Scientist: The target is a HEAT repeat domain-containing protein from unclassified Candidatus Hydrogenedentes. Its site is mostly helical, with a loop alongside, and mixes charged and hydrophobic side chains.

The target sequence is: MTKLKAYDWGGDRGLLAGIDELIVAAQADKDKLAEIEQALVGVLQSDAKLPAKEYICRKLALIGTAGCVPALGEMLCDAELSDCARFALEAIPDASADEVLRGALDEAEGVARVGIVNTLGERGDQKSVPALQELGGSSDEVLSKAARAALRKIAQSE

The starting 63-residue minibinder is: SYILNDYLSEIKKLKASNLEPDEYLLKALSLEDAALDAIRDPEDREEVEAGFDEAFAVYKAMQ

This is the structural model for those sequences.
């Protein structure tokens, strides 16, 4: 995991392949998967480079549990990290993912905020409906359009 | 565009393959990792992720 911290665009993907092999080999071993998850969260919370953090988010989308949600939630308001964090949160089958997404909705700005709206829609989060209805009336056309699309997706998931 | 199209073609071949579950998943991960290392355009990256999600749904059905 230490070398993953320094991984950058165009780096040695053999490192990533090695980690992917560990994840695939651990699919039937929940204790090993939890070990891998916590190691990945440790690197995610470090000063690792963006490509490394994006890679980690992709793996947490596959193996993540409630245990990685707080770390991902802290990334939602960061303009560079918000997209990878919300994609990982979208895949995590735990209500705490909805909680951190809702909590970030007011603080996030611009593209990150639109992305959070989209992810709440994809997850069918009913508790965000009042906030999304308010955003659907926003003068920000991109945000209001995204909010209305999310409301349609939430209605369909009922 | 050529990188995205090559990736999507490889994903289609993977979904039609008869690989064992572990080999299938490892191939799907390798394809996504390589594609996202090379592709910067946000819309193209969304297509990469959508293609992976389809391949992963097939993997889940193997389980």
């Amino acid at each position: 995991m230490t070398k993953l911290k320094a991984y950058d665009w165009g780096g040695d993907r053999g490192l990533l392949a090695g980690i992917d092999e560990l994840i695939v080999a651990a699919q039937a071993d929940k204790d090993k998967l939890a070990e891998i998850e916590q190691a990945l969260v440790g690197v995610l919370q470090s000063d690792a480079k963006l490509p490394a953090k994006e890679y980690i988010c992709r793996k947490l989308a596959l193996i993540g549990t409630a245990g990685c949600v707080p770390a991902l939630g802290e990334m939602l308001c960061d303009a560079e990290l918000s997209d990878c964090a919300r994609f990982a949160l979208e895949a995590i089958p735990d209500a705490s993912a909805d909680e951190v997404l809702r909590g970030a909705l007011d603080e996030a700005e611009g593209v990150a905020r639109v992305g959070i709206v989209n992810t709440l829609g994809e997850r069918g989060d009913q508790k965000s409906v009042p906030a999304l209805q308010e955003l659907g009336g926003s003068s920000d056309e991109v945000l209001s359009k995204a909010a209305r699309a999310a409301l349609r997706k939430i209605a369909q998931s009922e | 565009s050529y990188i995205l199209n090559d990736y999507l073609s490889e994903i289609k071949k993977l979904k039609a393959s008869n690989l064992e579950p572990d080999e299938y998943l490892l191939k799907a991960l390798s394809l996504e990792d390589a594609a996202l290392d090379a592709i910067r355009d946000p819309e193209d990256r969304e297509e990469v992720e959508a293609g992976f999600d389809e391949a992963f749904a097939v993997y889940k059905a193997m389980q």

Colleague: All structures and binding changes here are computed predictions, not measurements.

Scientist: Binder Leu36, in helix 2, rests against target Arg58. What is the verdict on Leu36Tyr: tighter, looser or the same?

Colleague: Tighter, by prediction, so it becomes the baseline. Tyr36 still meets Arg58, while binder Asp37 loses hydrogen bonds to target Tyr7 and Gly10. An aromatic ring may suit arginine's flat, charged group better.

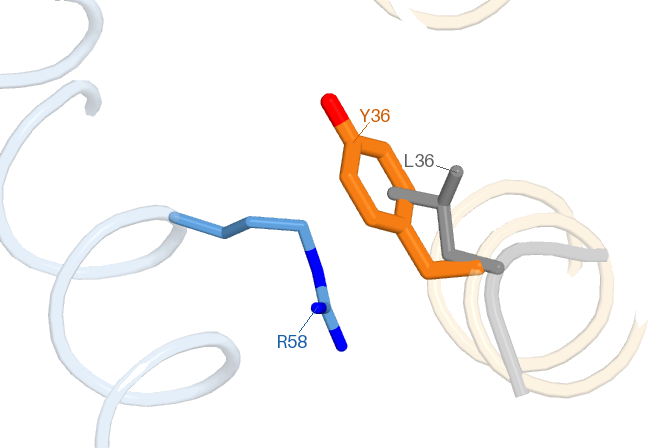
Leu36Tyr beside target Arg58, with the old side chain gray, the new one orange and target residues blue. These views use one predicted model apiece and draw its polar contacts as dashes; the description keeps to bonds found in a majority of the models.

Scientist: In helix 2, binder Leu26 touches target Asp20, Glu21 and Val24, and binder Leu29 touches target Asp20 and Leu62. Is binding gained or reduced with Leu26Pro plus Leu29Ile?

Colleague: Greatly reduced, the model says. Ile29 keeps both partners, but Pro26 retains only Val24. Proline probably disturbs the helix, though neither mutation is isolated.

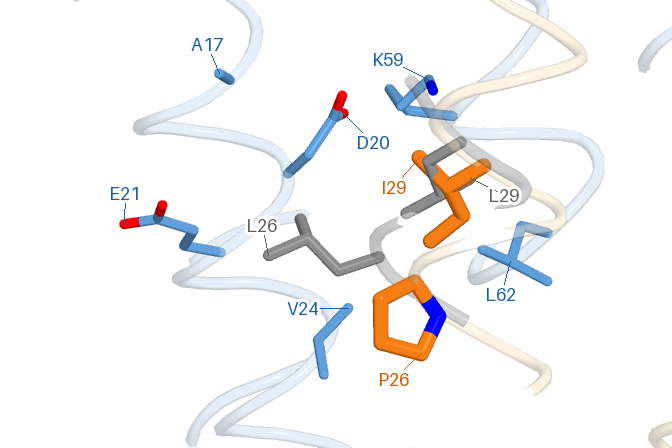
Leu26Pro and Leu29Ile near target Asp20, Glu21, Val24 and Leu62.

Scientist: Binder Tyr36 contacts target Arg58, while binder Glu46, in helix 3, pairs with target Arg86 and touches Phe87. Is Tyr36Leu with Glu46Ala worth pursuing?

Colleague: No, it is predicted to bind worse. Leu36 still reaches Arg58, but Ala46 has no lasting contact. Undoing the tyrosine plausibly explains at least part of the loss.

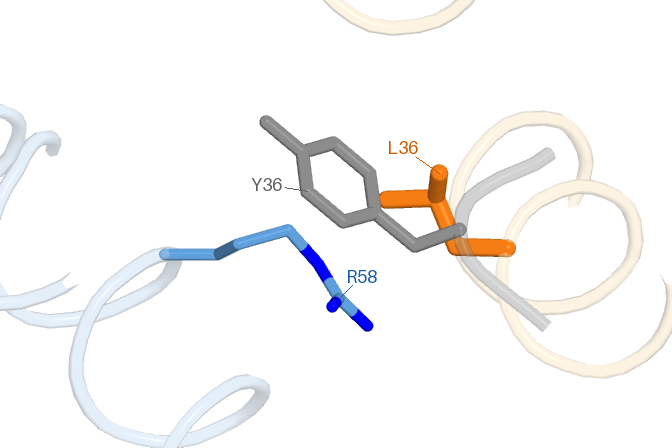
Tyr36Leu beside target Arg58.

Scientist: Binder Glu49, in helix 3, lies against target Phe87 and near target Glu90. Does Glu49Arg leave affinity intact?

Colleague: Predicted affinity actually increases, and this mutant becomes the baseline. Arg49 keeps Phe87 and forms a salt bridge with Glu90, probably turning repulsion into attraction. Binder Asp37 also regains its bond to the target's Gly10 backbone.

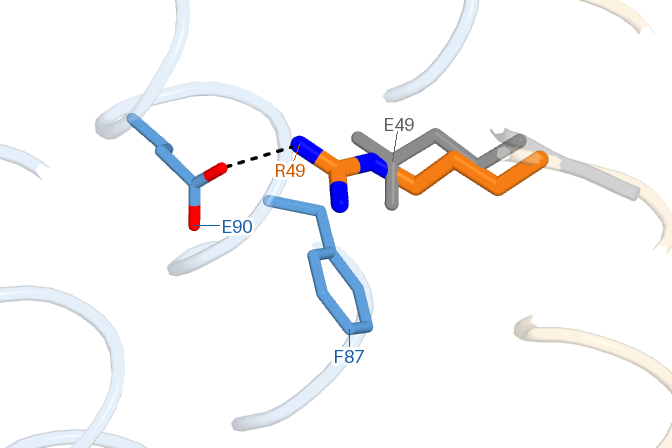
Glu49Arg with target Phe87 and Glu90.

Scientist: In this baseline, binder Glu46 has no stable target contact. Is Glu46Leu tighter, looser or the same?

Colleague: About the same in the model, so it isn't kept. Leu46 reaches target Phe87, but that hydrophobic contact apparently adds little alone.

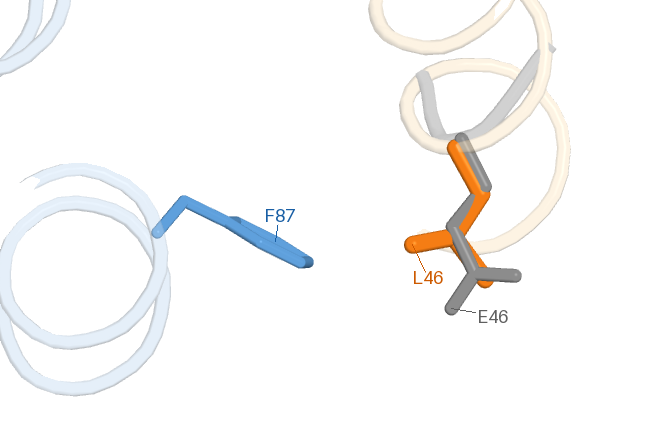
Glu46Leu beside target Phe87.

Scientist: Binder Asp33, in helix 2, forms salt bridges with target Arg58 and Lys59, touches Leu16 and Tyr55, and sits near Asp20. Is binding gained or reduced with Asp33Ile?

Colleague: Reduced, by prediction. Ile33 contacts target Arg13 and Leu16, and binder Glu32 takes up bridges to Arg58 and Lys59. Aspartate's own bridges seem to outweigh any repulsion from Asp20.

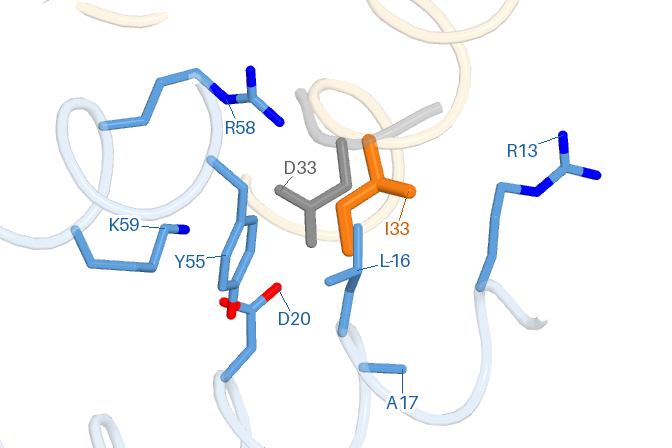
Asp33Ile among target Arg13, Leu16, Asp20, Tyr55, Arg58 and Lys59.

Scientist: Binder Asp22, in helix 2, touches target Val24. Is Asp22Glu worth pursuing?

Colleague: Not for predicted binding, which is essentially unchanged. Glu22 offers the same charge and the same contact.

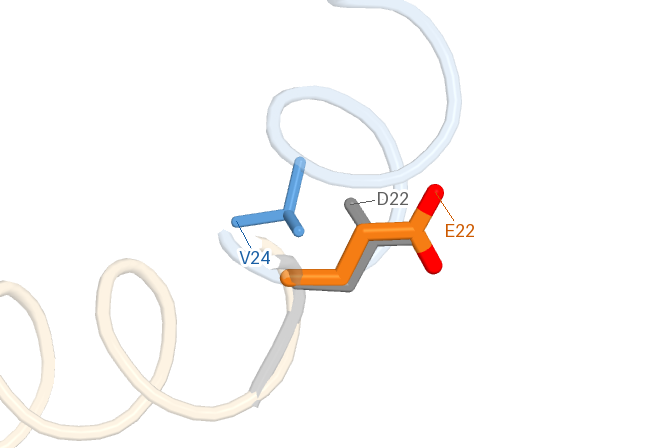
Asp22Glu beside target Val24.

Scientist: Neither binder Lys13, in helix 1, nor binder Glu46 consistently touches the target. Does Lys13Ala with Glu46Leu leave affinity intact?

Colleague: Computed affinity rises, and both mutations join the baseline. Leu46 meets target Phe87 and binder Glu32 bridges to target Lys59, while binder Phe52 and Phe56 ease off target Leu62. Since Glu46Leu alone is neutral, Lys13Ala seems to matter, by itself or in combination. Ala13 makes no lasting contact, so the reason is unclear.

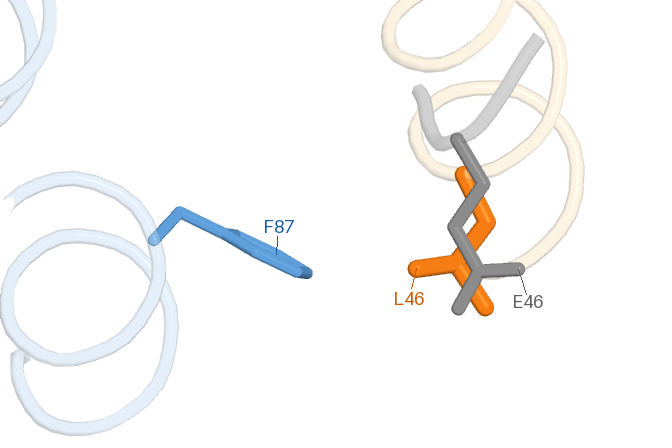
Glu46Leu next to target Phe87.

Scientist: Binder Arg49 contacts target Phe87 and bridges to Glu90. What is the verdict on Arg49Leu?

Colleague: Looser, the model predicts. Leu49 keeps Phe87 but cannot pair with Glu90, supporting the idea that positive charge matters here.

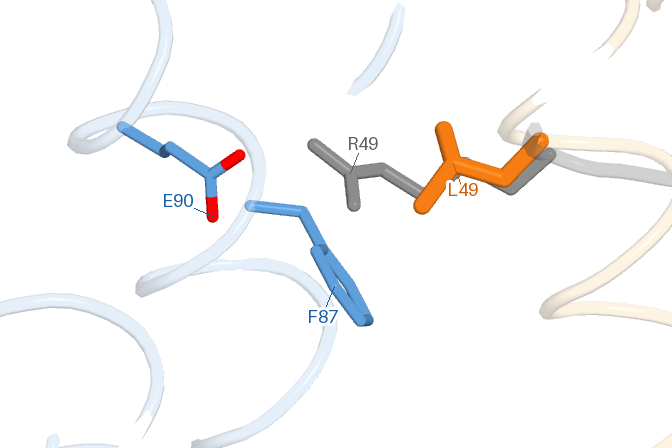
Arg49Leu with target Phe87 and Glu90.

Scientist: Binder Glu32, in helix 2, lies against target Arg58 and pairs with Lys59. Is binding gained or reduced with Glu32Arg?

Colleague: Predicted binding is sharply reduced. Arg32 hydrogen-bonds to the Arg58 backbone, but loses the salt bridge and brings positive charge beside both basic residues. Repulsion probably dominates.

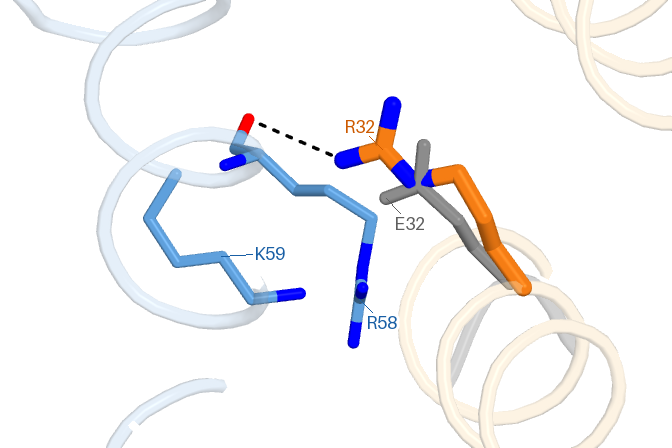
Glu32Arg with target Arg58 and Lys59.

Scientist: Binder Tyr59, in helix 3, hydrogen-bonds to target Gln27. Is Tyr59His worth pursuing?

Colleague: Not for binding, which is modelled as similar. His59 only grazes Gln27, suggesting that the hydrogen bond contributes little.

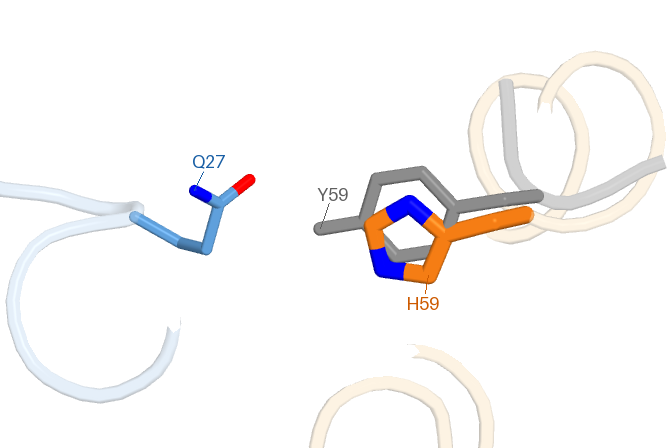
Tyr59His beside target Gln27.

Scientist: Binder Phe56, in helix 3, just brushes target Leu62. Does Phe56Tyr leave affinity intact?

Colleague: Yes, predicted affinity holds, and the baseline stays. Binder Tyr56 and Phe52 settle against Leu62 while binder Leu29 loses it, perhaps an even trade.

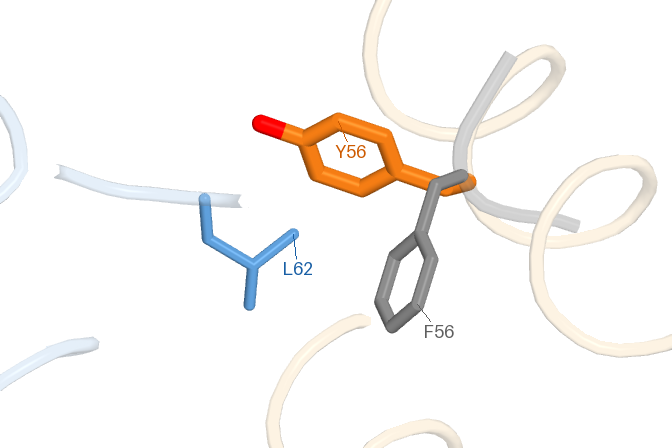
Phe56Tyr beside target Leu62.

Scientist: Binder Leu26 sits against target Asp20, Glu21 and Val24. Is Leu26Lys tighter, looser or the same?

Colleague: About the same, by prediction. Lys26 only skims Glu21 and Val24 and forms no salt bridge, so close packing here appears dispensable.

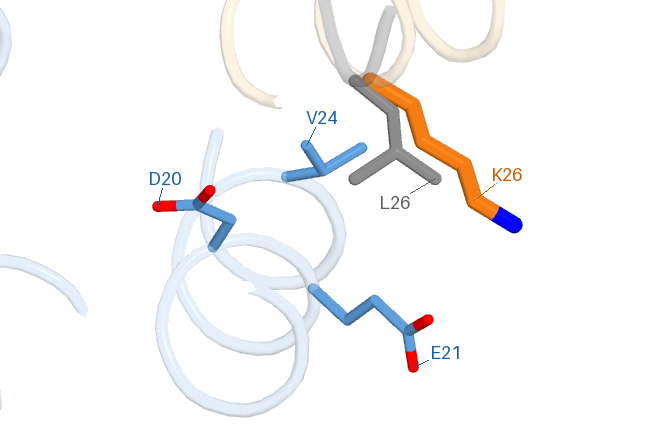
Leu26Lys near target Asp20, Glu21 and Val24.

Scientist: Starting again from binder Leu26 and those contacts, is binding gained or reduced with Leu26Met?

Colleague: Neither; computed binding hardly moves, so leucine stays. Met26 keeps those partners and adds target Ala17. This tolerance fits the idea that proline's trouble lies in the backbone.

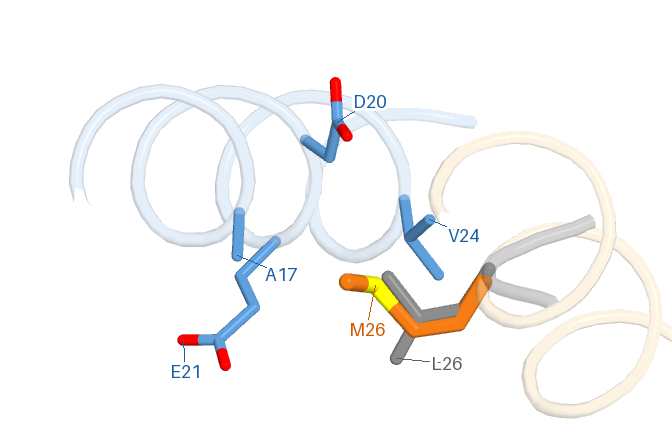
Leu26Met near target Ala17, Asp20, Glu21 and Val24.

Scientist: Binder Leu29 touches target Asp20 and Leu62, and Arg40, in a binder loop, rests on target Trp9. Is Leu29Phe with Arg40Leu worth pursuing?

Colleague: No, it is expected to bind worse. Phe29 adds target Ile23 and Val24, but Leu40 loses Trp9, and binder Glu32 and Arg49 lose their salt bridges. The bulkier ring might shift the interface, or the Trp9 contact might matter; this mutant cannot separate them.

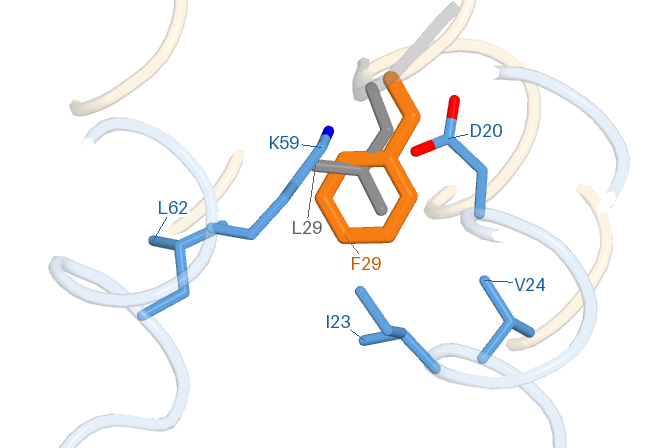
Leu29Phe among target Asp20, Ile23, Val24, Lys59 and Leu62.

Scientist: Binder Asp33 still bridges to target Arg58 and Lys59 and touches Leu16 and Tyr55. Does Asp33Tyr leave affinity intact?

Colleague: No, predicted affinity drops steeply. Tyr33 hydrogen-bonds to target Tyr7 and contacts Arg13 and Leu16, but both bridges disappear, as does the one from binder Glu32. Losing the charge probably hurts, and the added bulk may compound it.

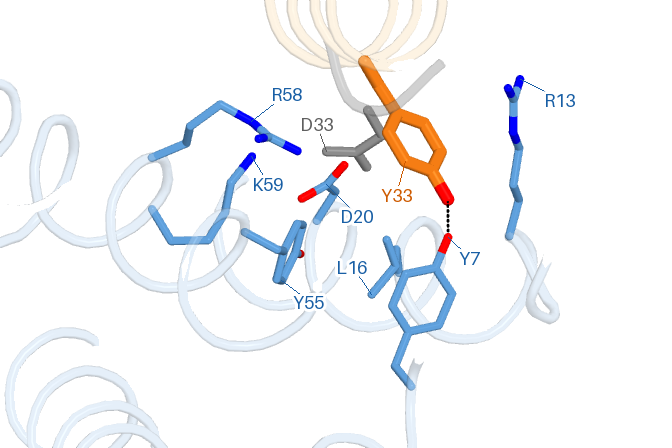
Asp33Tyr among target Tyr7, Arg13, Leu16, Arg58 and Lys59.

Scientist: Which design is best overall?

Colleague: The one carrying Lys13Ala, Leu36Tyr, Glu46Leu and Glu49Arg. It is predicted to bind far better than the start, with a confidently modelled interface.

Its sequence is: SYILNDYLSEIKALKASNLEPDEYLLKALSLEDAAYDAIRDPEDRLEVRAGFDEAFAVYKAMQ

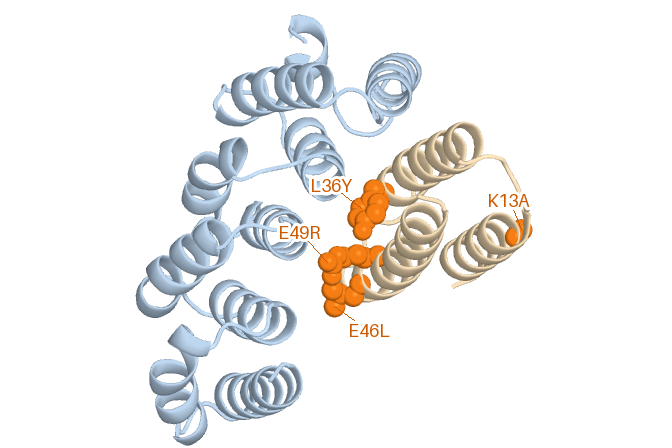
The final complex, with the target pale blue, the binder pale orange and side chains that differ from the start as orange spheres.

Scientist: What does this target want from a binder?

Colleague: The predictions favor matched charges along binder helices 2 and 3: acids at positions 32 and 33 facing target Arg58 and Lys59, and arginine at 49 facing target Glu90. They also prefer tyrosine to leucine at binder position 36, against target Arg58.

Around these, binder Leu25 and Leu29 cover target Leu62, binder Leu46 meets target Phe87, and binder Asp37 and Arg45 pair with target Arg13 and Glu54, respectively, though the individual value of these contacts is less clear. Binder positions 22, 56 and 59 tolerate the substitutions tried, and 26 accepts lysine or methionine.

The predictions argue against positive charge at binder position 32, bulky uncharged residues at 33, and glutamate or leucine at 49. More tentatively, since the evidence comes from paired mutations, they favor keeping proline out of helix 2 and retaining binder Leu29 and Arg40.